Side-chain changes in a minibinder against Lsr2

This site on the Lsr2 protein from Micromonosporaceae posed a problem of mixed chemistry. Aliphatic and aromatic side chains from a helix and neighboring strands lay beside charged residues and polar backbone groups, and a binder had to meet both kinds of surface. All structures and effects described here were computed, not measured by experiment.

Target sequence: MAFRNQLREIGECYSGNRALLRVELRQSGIGAWQVQVVDREENRRIDSSFDNEAAARQATETAYRYGRQFGRWNIQRASDYDPQGTTVTPAGWEPNPVTT

Starting binder sequence: DIEDLAEELAQALEDDDDEKIYDILLDYQKRVLKKSSSSPLFKKVVLMVAKEELRSVLEENRSGFPGISDDAIERVLDIYDDVVAAIREERRQ

Backbone model:
Amino acid sequence: MAFRNQLREIGECYSGNRALLRVELRQSGIGAWQVQVVDREENRRIDSSFDNEAAARQATETAYRYGRQFGRWNIQRASDYDPQGTTVTPAGWEPNPVTT
Amino acid sequence: DIEDLAEELAQALEDDDDEKIYDILLDYQKRVLKKSSSSPLFKKVVLMVAKEELRSVLEENRSGFPGISDDAIERVLDIYDDVVAAIREERRQ
């Protein structure tokens, strides 16, 4: 079974109205997880790869811990919109737009 | 390649060579950052996420490399913290 870059969680770090960072947790396969850190001011991206969910989520939480020193996180998780995991779409979950 | 990193570190651990471990991790950090932004926040977050990636790779490779013990992983991660600290100190030169 093959997955196609399913977005599982997104965190966006703000200082007031300024976007500082974005963190994206994705699953591209059964044992293929990625955490992408995005510099929102320079639009640079760096990926880290993990072969299991627990490690990828720990890395995501690490990113939140260090970013909290500079701003506040708005976090959206796919499980919050389908907690039983009974709905699957080919495009995966899409986060709500962030206003202000 | 992150999998090659575990093999290199396992050899350095077997050789009991902290200088080699440091050099391996310095090169890894350069690859992680690439031509990274000058943002200190972005760099810090990226390097700490990369530390978790390093931990995960070492843990996954214990069965293939007996020298990668829990104590060895802690030793490598402590040296990684020194690499990160050294890079941050050079920024105001």

The 93-residue binder met the target mainly through its third helix and the preceding loop. Each trial mutated the working design, meaning the best binder up to that point.

Trial 1 changed F to L at position 42, in the third helix, where the ring had rested against target L21, V37, V38, D39, R44 and I46. The mutation was predicted to make binding weaker. Leucine kept only target D39, probably because it was too small to span the surface the ring had covered.

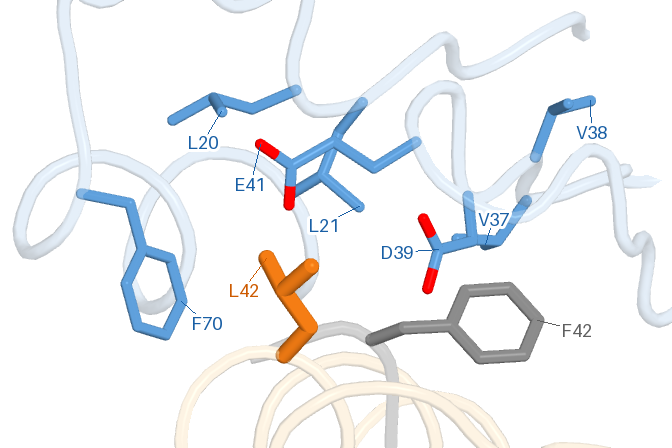
F to L at binder position 42, with the old side chain gray, the new one orange, and target residues including L21, V37 and D39 blue. In every panel, a dashed line is a polar contact in that particular model; some don't hold up in repeat predictions, and the text doesn't count them.

Trial 2 combined S to A at position 36 with E to V at position 52. The loop serine had grazed target R44, and the helical glutamate had lain against target A59 and T62. Predicted affinity improved, and both mutations entered the working design. Alanine brushed target R44 and I46, valine added target Q58, and binder S37 settled against target D39 and E42. Valine may have suited the methyl groups of target A59 and T62 better than a carboxylate did, but neither mutation was tested alone.

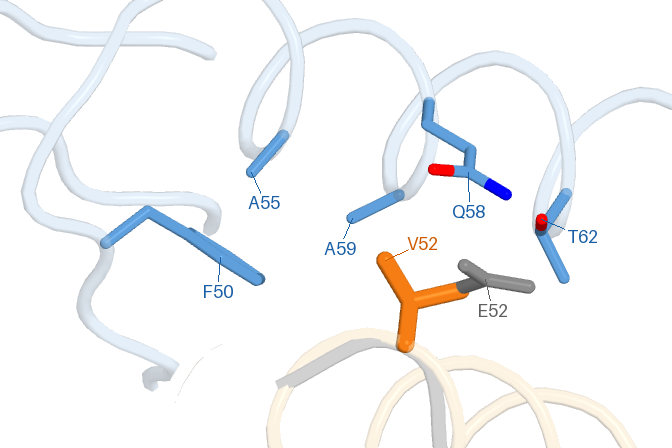
E to V at binder position 52, with target Q58, A59 and T62.

Trial 3 changed V to Q at position 46, a third-helix residue that had touched target V37 and I46. Placed in the working design, it shifted modelled binding very unfavorably. Glutamine kept target I46 but lost V37, and its polar amide was probably a poor match for this hydrocarbon surface.

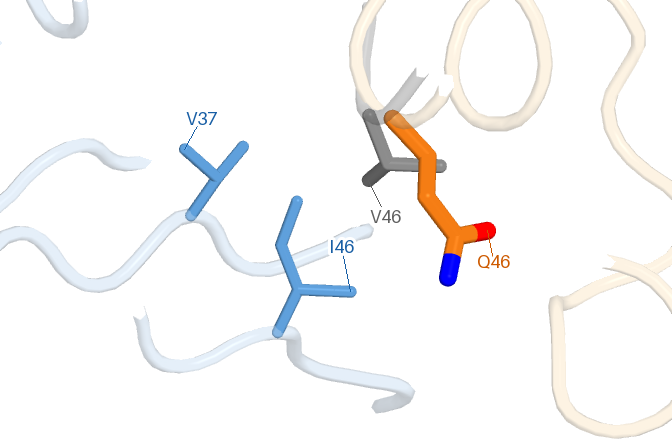
V to Q at binder position 46, with target V37 and I46.

Trial 4 changed A to N at position 36, where alanine had only skimmed target R44 and I46. The mutation was expected to weaken binding. Asparagine formed a hydrogen bond to target R44, while binder S37 lost its hold on target D39 and binder K35 left target I46. The loop may have accommodated asparagine poorly, though the contacts gave no firm explanation.

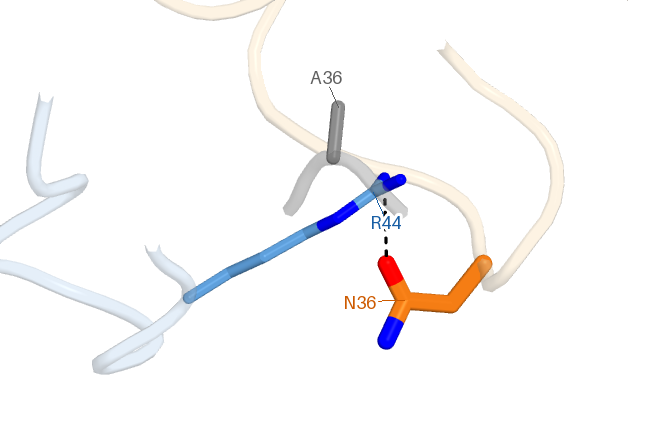
A to N at binder position 36, with target R44 and the old binder overlaid on the new pose.

Trial 5 changed V to A at position 45, where valine had reached from the third helix to target V37, A63 and Y66. Computed affinity declined from that of the working design. Alanine touched only target Y66, and was likely too short to fill the space between the target's strand and helix.

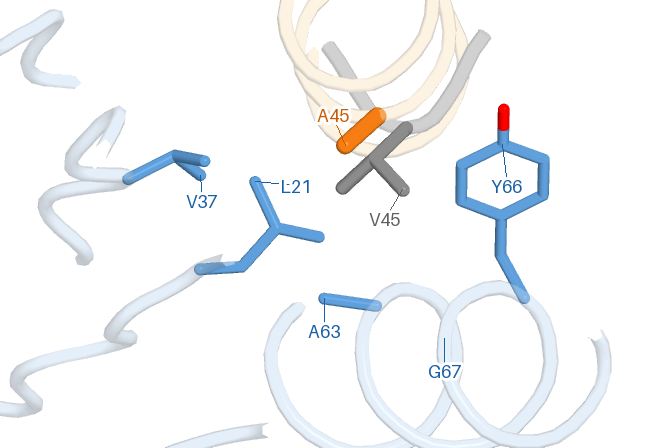
V to A at binder position 45, with target V37, A63 and Y66.

Trial 6 paired V to A at position 52 with E to S at position 60. Valine had touched target Q58, A59 and T62, and glutamate had sat against the similarly charged target D51. Together they left predicted binding about where it was, and neither was kept. Alanine met target F50 and A59, while serine hydrogen-bonded to target D51. Relief of repulsion may have offset lost packing, or both effects may have been small.

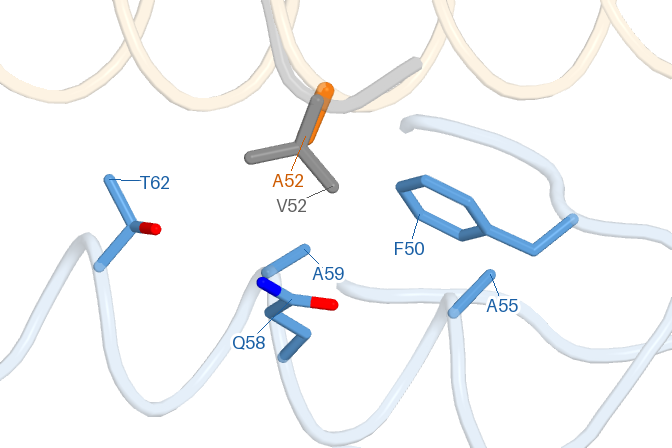
V to A at binder position 52, with target F50, Q58, A59 and T62.

Trial 7 combined L to F at position 41 with F to M at position 42. Leucine had contacted target L20, L21 and F70, and phenylalanine had covered the target's strands. The pair was predicted to make binding much weaker. Binder F41 kept the leucine's partners, but M42 lost target L21, V38 and R44. Removing the ring at 42 was a plausible cause, although a cost at 41 could not be excluded.

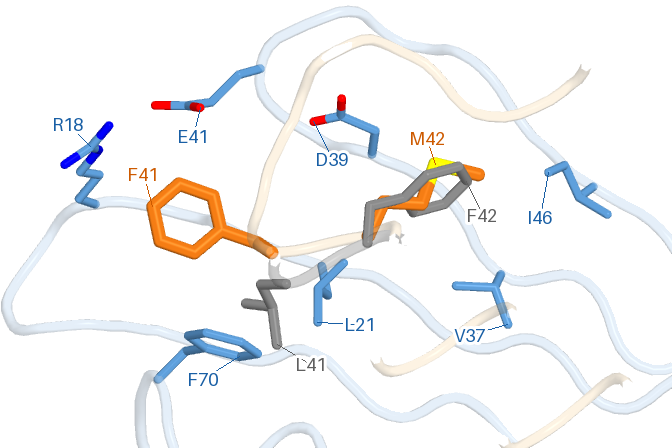
L to F at binder position 41 and F to M at position 42, with target L21, V37, I46 and F70.

Trial 8 changed F to E at position 42, where the ring had spanned target L21, V37 to D39 and R44 to I46. Predicted affinity fell steeply. The binder shifted on the target, and glutamate made only glancing contact with target I46, D47 and S48. A carboxylate was probably unwelcome among nonpolar side chains and near target D39.

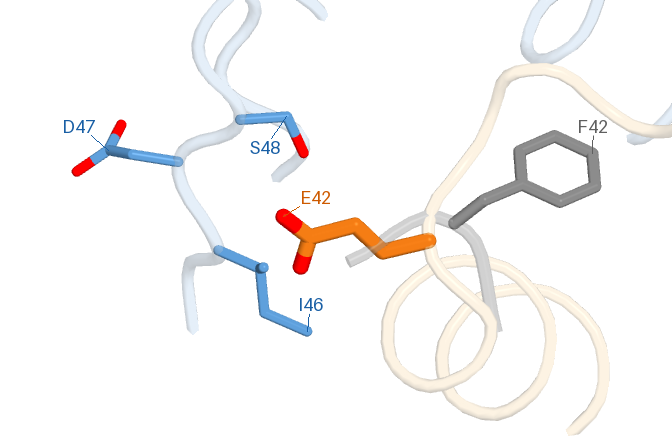
F to E at binder position 42, with target I46, D47 and S48 and the old binder overlaid on the new pose.

Trial 9 changed S to R at position 38, a loop residue that had hydrogen-bonded to target E42 through both backbone and side chain. Modelled binding stayed about where it was, and serine was retained. Arginine kept the backbone bond and formed a salt bridge with target E42, apparently exchanging one polar interaction for another of similar worth.

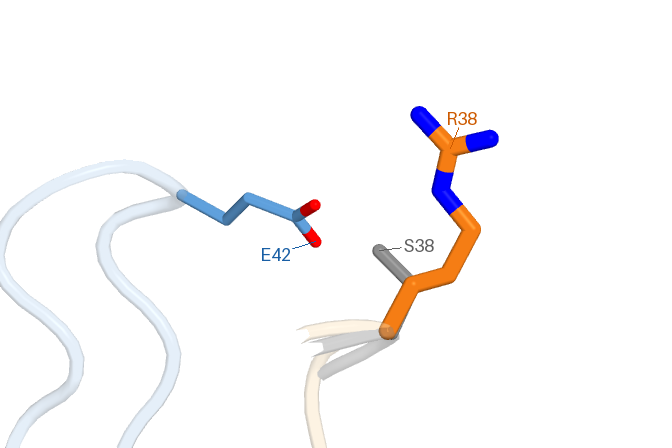
S to R at binder position 38, with target E42.

Trial 10 changed V to E at position 45, where valine had nestled among target V37, A63 and Y66. The mutation was expected to make binding far weaker. The binder could not be placed reliably, so no new contacts could be read. The cost of burying a charge in a nonpolar recess was the likely reason.

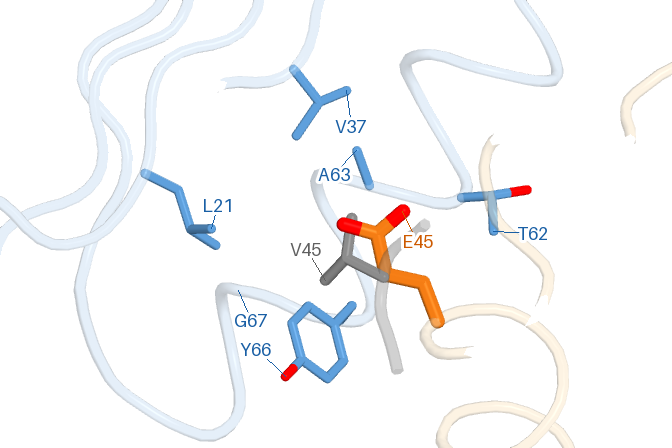
V to E at binder position 45, with target L21, V37, A63 and Y66.

Trial 11 changed S to T at position 38, the serine hydrogen-bonded to target E42. Computed affinity showed no real departure from the working design, which stood unchanged. Threonine preserved the bonding, presumably helped by its own hydroxyl, and its added packing against target E42 seemed to count for little.

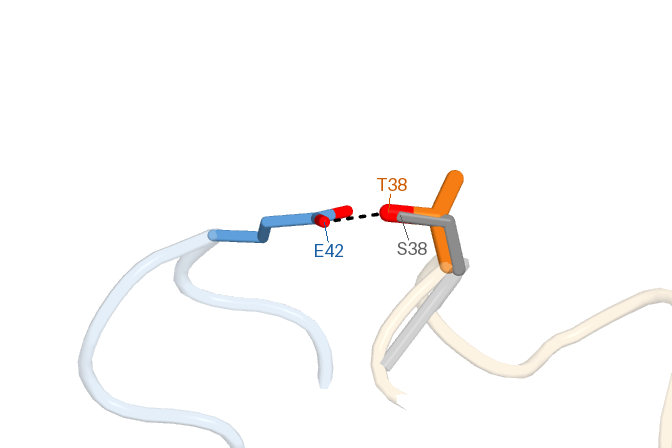
S to T at binder position 38, with target E42.

Trial 12 changed K to P at position 35, at the end of the second helix, where lysine had leaned on target I46. This shifted predicted binding unfavorably. Proline still touched target I46, and the mixed changes elsewhere did not explain the decline. Its rigid ring and missing amide hydrogen may have disturbed the end of the helix.

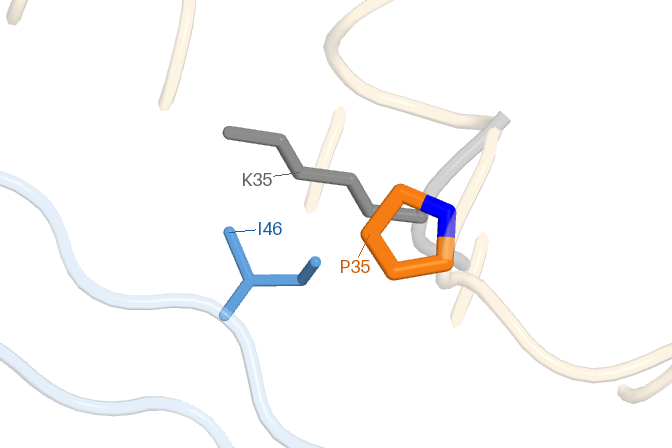
K to P at binder position 35, with target I46.

Trial 13 paired F to W at position 42 with E to D at position 60. Phenylalanine had lain across the target's strands, and glutamate against target D51. The pair was predicted to weaken binding greatly. Tryptophan reached the same residues, aspartate remained near the negative charge of target D51, and binder V45 lost target V37. The larger ring may have crowded the interface, but the two effects were not separated.

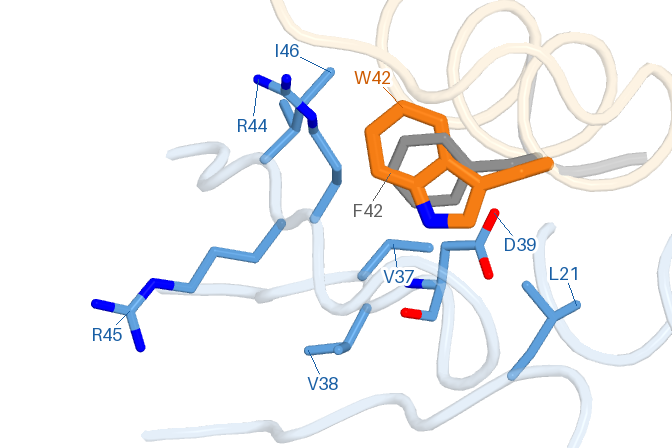
F to W at binder position 42, with target L21, V37, D39, R44 and I46.

Trial 14 changed A to K at position 50, a third-helix residue with no lasting target contact. Predicted affinity improved over the working design, and the mutation was carried forward. Lysine hydrogen-bonded to the backbone of target D47 and to target S48. Its length probably brought a donor to polar groups on the strand that alanine could neither reach nor bond with.

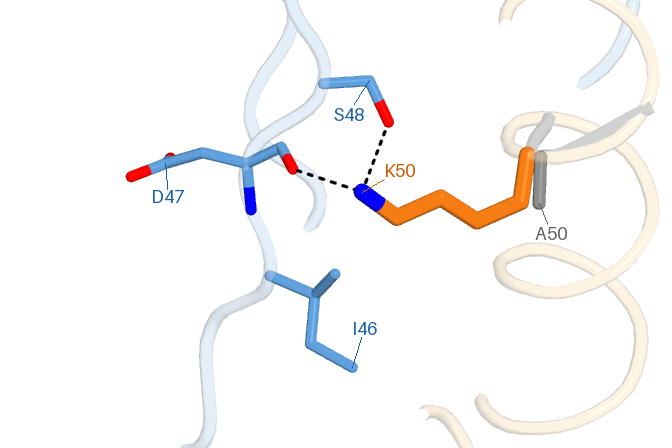
A to K at binder position 50, with target I46, D47 and S48.

Trial 15 combined D to S at position 1 with S to G at position 37. The terminal aspartate had no steady target partner, while the loop serine had hydrogen-bonded to target D39 and touched target E42 and R44. The pair left modelled binding essentially unmoved and was not adopted. Binder S1 also found no partner, and G37 only grazed target E42 and R44, suggesting that the serine's contacts were worth little.

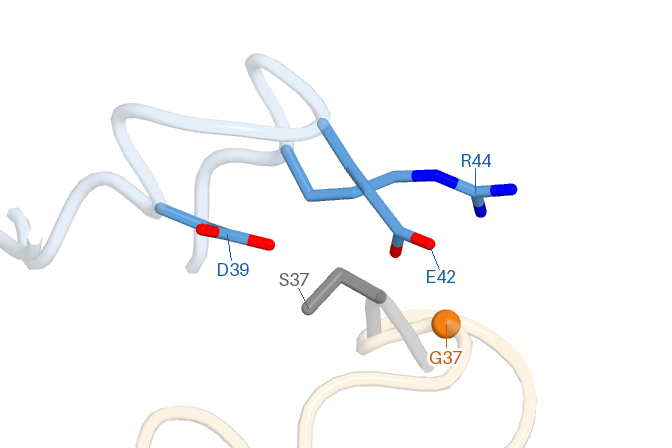
S to G at binder position 37, with target D39, E42 and R44.

Trial 16 changed S to G at position 37 alone, removing the side chain that had bonded to target D39. Binding was predicted to be about the same, and serine stayed. Glycine again brushed target E42 and R44, so the terminal mutation had probably not masked any effect.

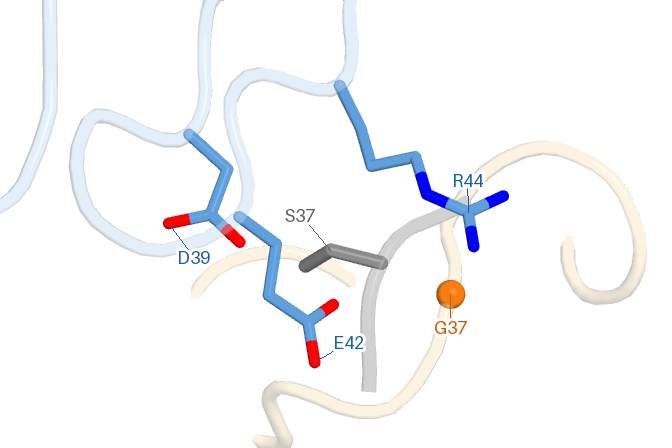
S to G at binder position 37, beside target D39, E42 and R44.

Trial 17 changed K to Q at position 35, where lysine by then only skimmed target R44 and I46. Computed affinity was level with the working design, which was retained. Glutamine made a backbone hydrogen bond to target R44, as lysine had in the starting binder, so that bond seemed not to need a particular side chain.

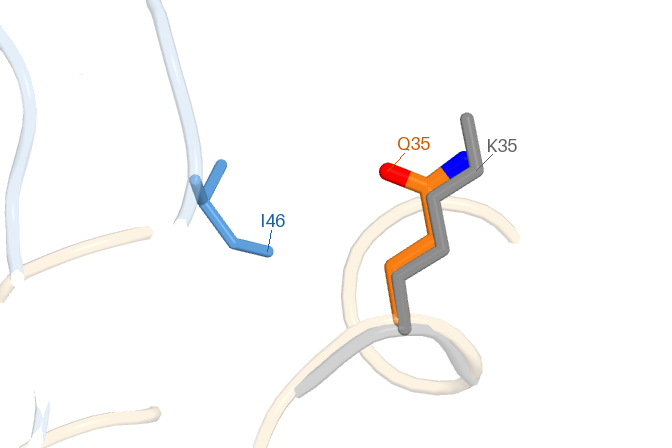
K to Q at binder position 35, with target I46.

Trial 18 paired D to S at position 1 with V to L at position 45. Aspartate had made no steady contact, and valine had touched target L21, V37, A63 and Y66. The mutations left predicted binding about where it was and were not kept. Serine stayed unengaged, and leucine held the valine's partners, while its neighbors gained contact with the target's helix and lost some with its strands. The recess apparently accepted a slightly larger aliphatic group.

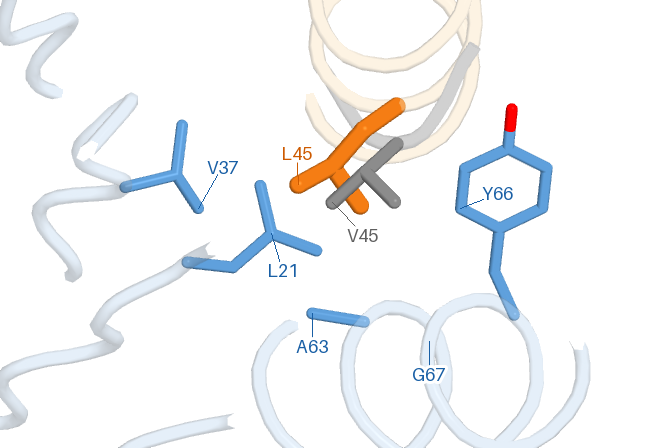
V to L at binder position 45, with target L21, V37, A63 and Y66.

Trial 19 changed Y to S at position 28, in the second helix, where tyrosine had no persistent target contact. The mutation was expected to make little difference to binding and was not adopted. Serine found no partner either, and despite some shifted contacts elsewhere, the position appeared to lie outside the interface.

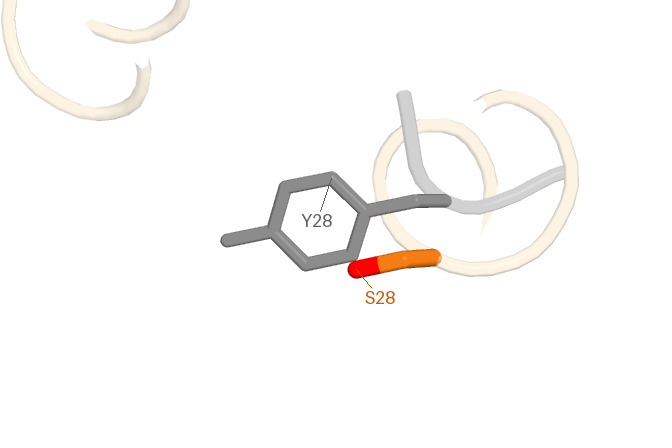
Y to S at binder position 28, with no target residue near enough to draw.

The best design overall carried S to A at position 36, E to V at position 52 and A to K at position 50. Its predicted binding was far better than that of the starting binder, and its interface was modelled with confidence.

Final binder sequence: DIEDLAEELAQALEDDDDEKIYDILLDYQKRVLKKASSSPLFKKVVLMVKKVELRSVLEENRSGFPGISDDAIERVLDIYDDVVAAIREERRQ

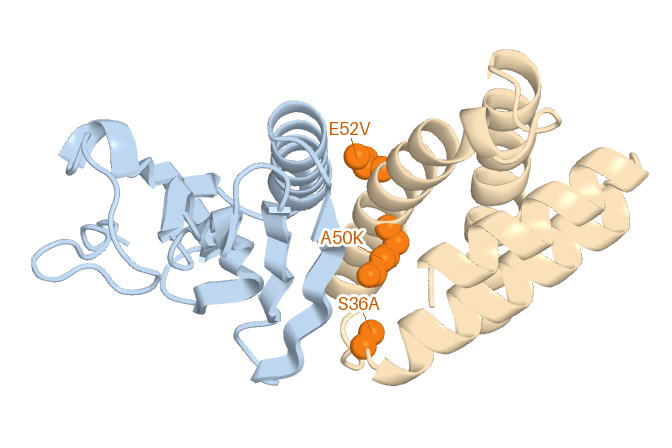
The whole final complex, with the target pale blue, the binder pale orange, and side chains that differ from the start as orange spheres.

The predictions favored a nonpolar core on the binder's third helix: phenylalanine at 42 across the target's strands, valine or leucine at 45 between target V37, A63 and Y66, and valine at 46 against target V37 and I46. Beside this core they favored lysine at 50, bonding to target D47 and S48 next to the hydrogen bonds of binder E53, which was never varied. Valine at 52 and alanine at 36 were favored as a pair, while the changes tried at binder positions 1, 28, 37 and 38 mattered little. The predictions argued most strongly against glutamate at 42 or 45 and glutamine at 46. They also disfavored alanine at 45, proline at 35, asparagine at 36, and every variant that gave up the phenylalanine at 42.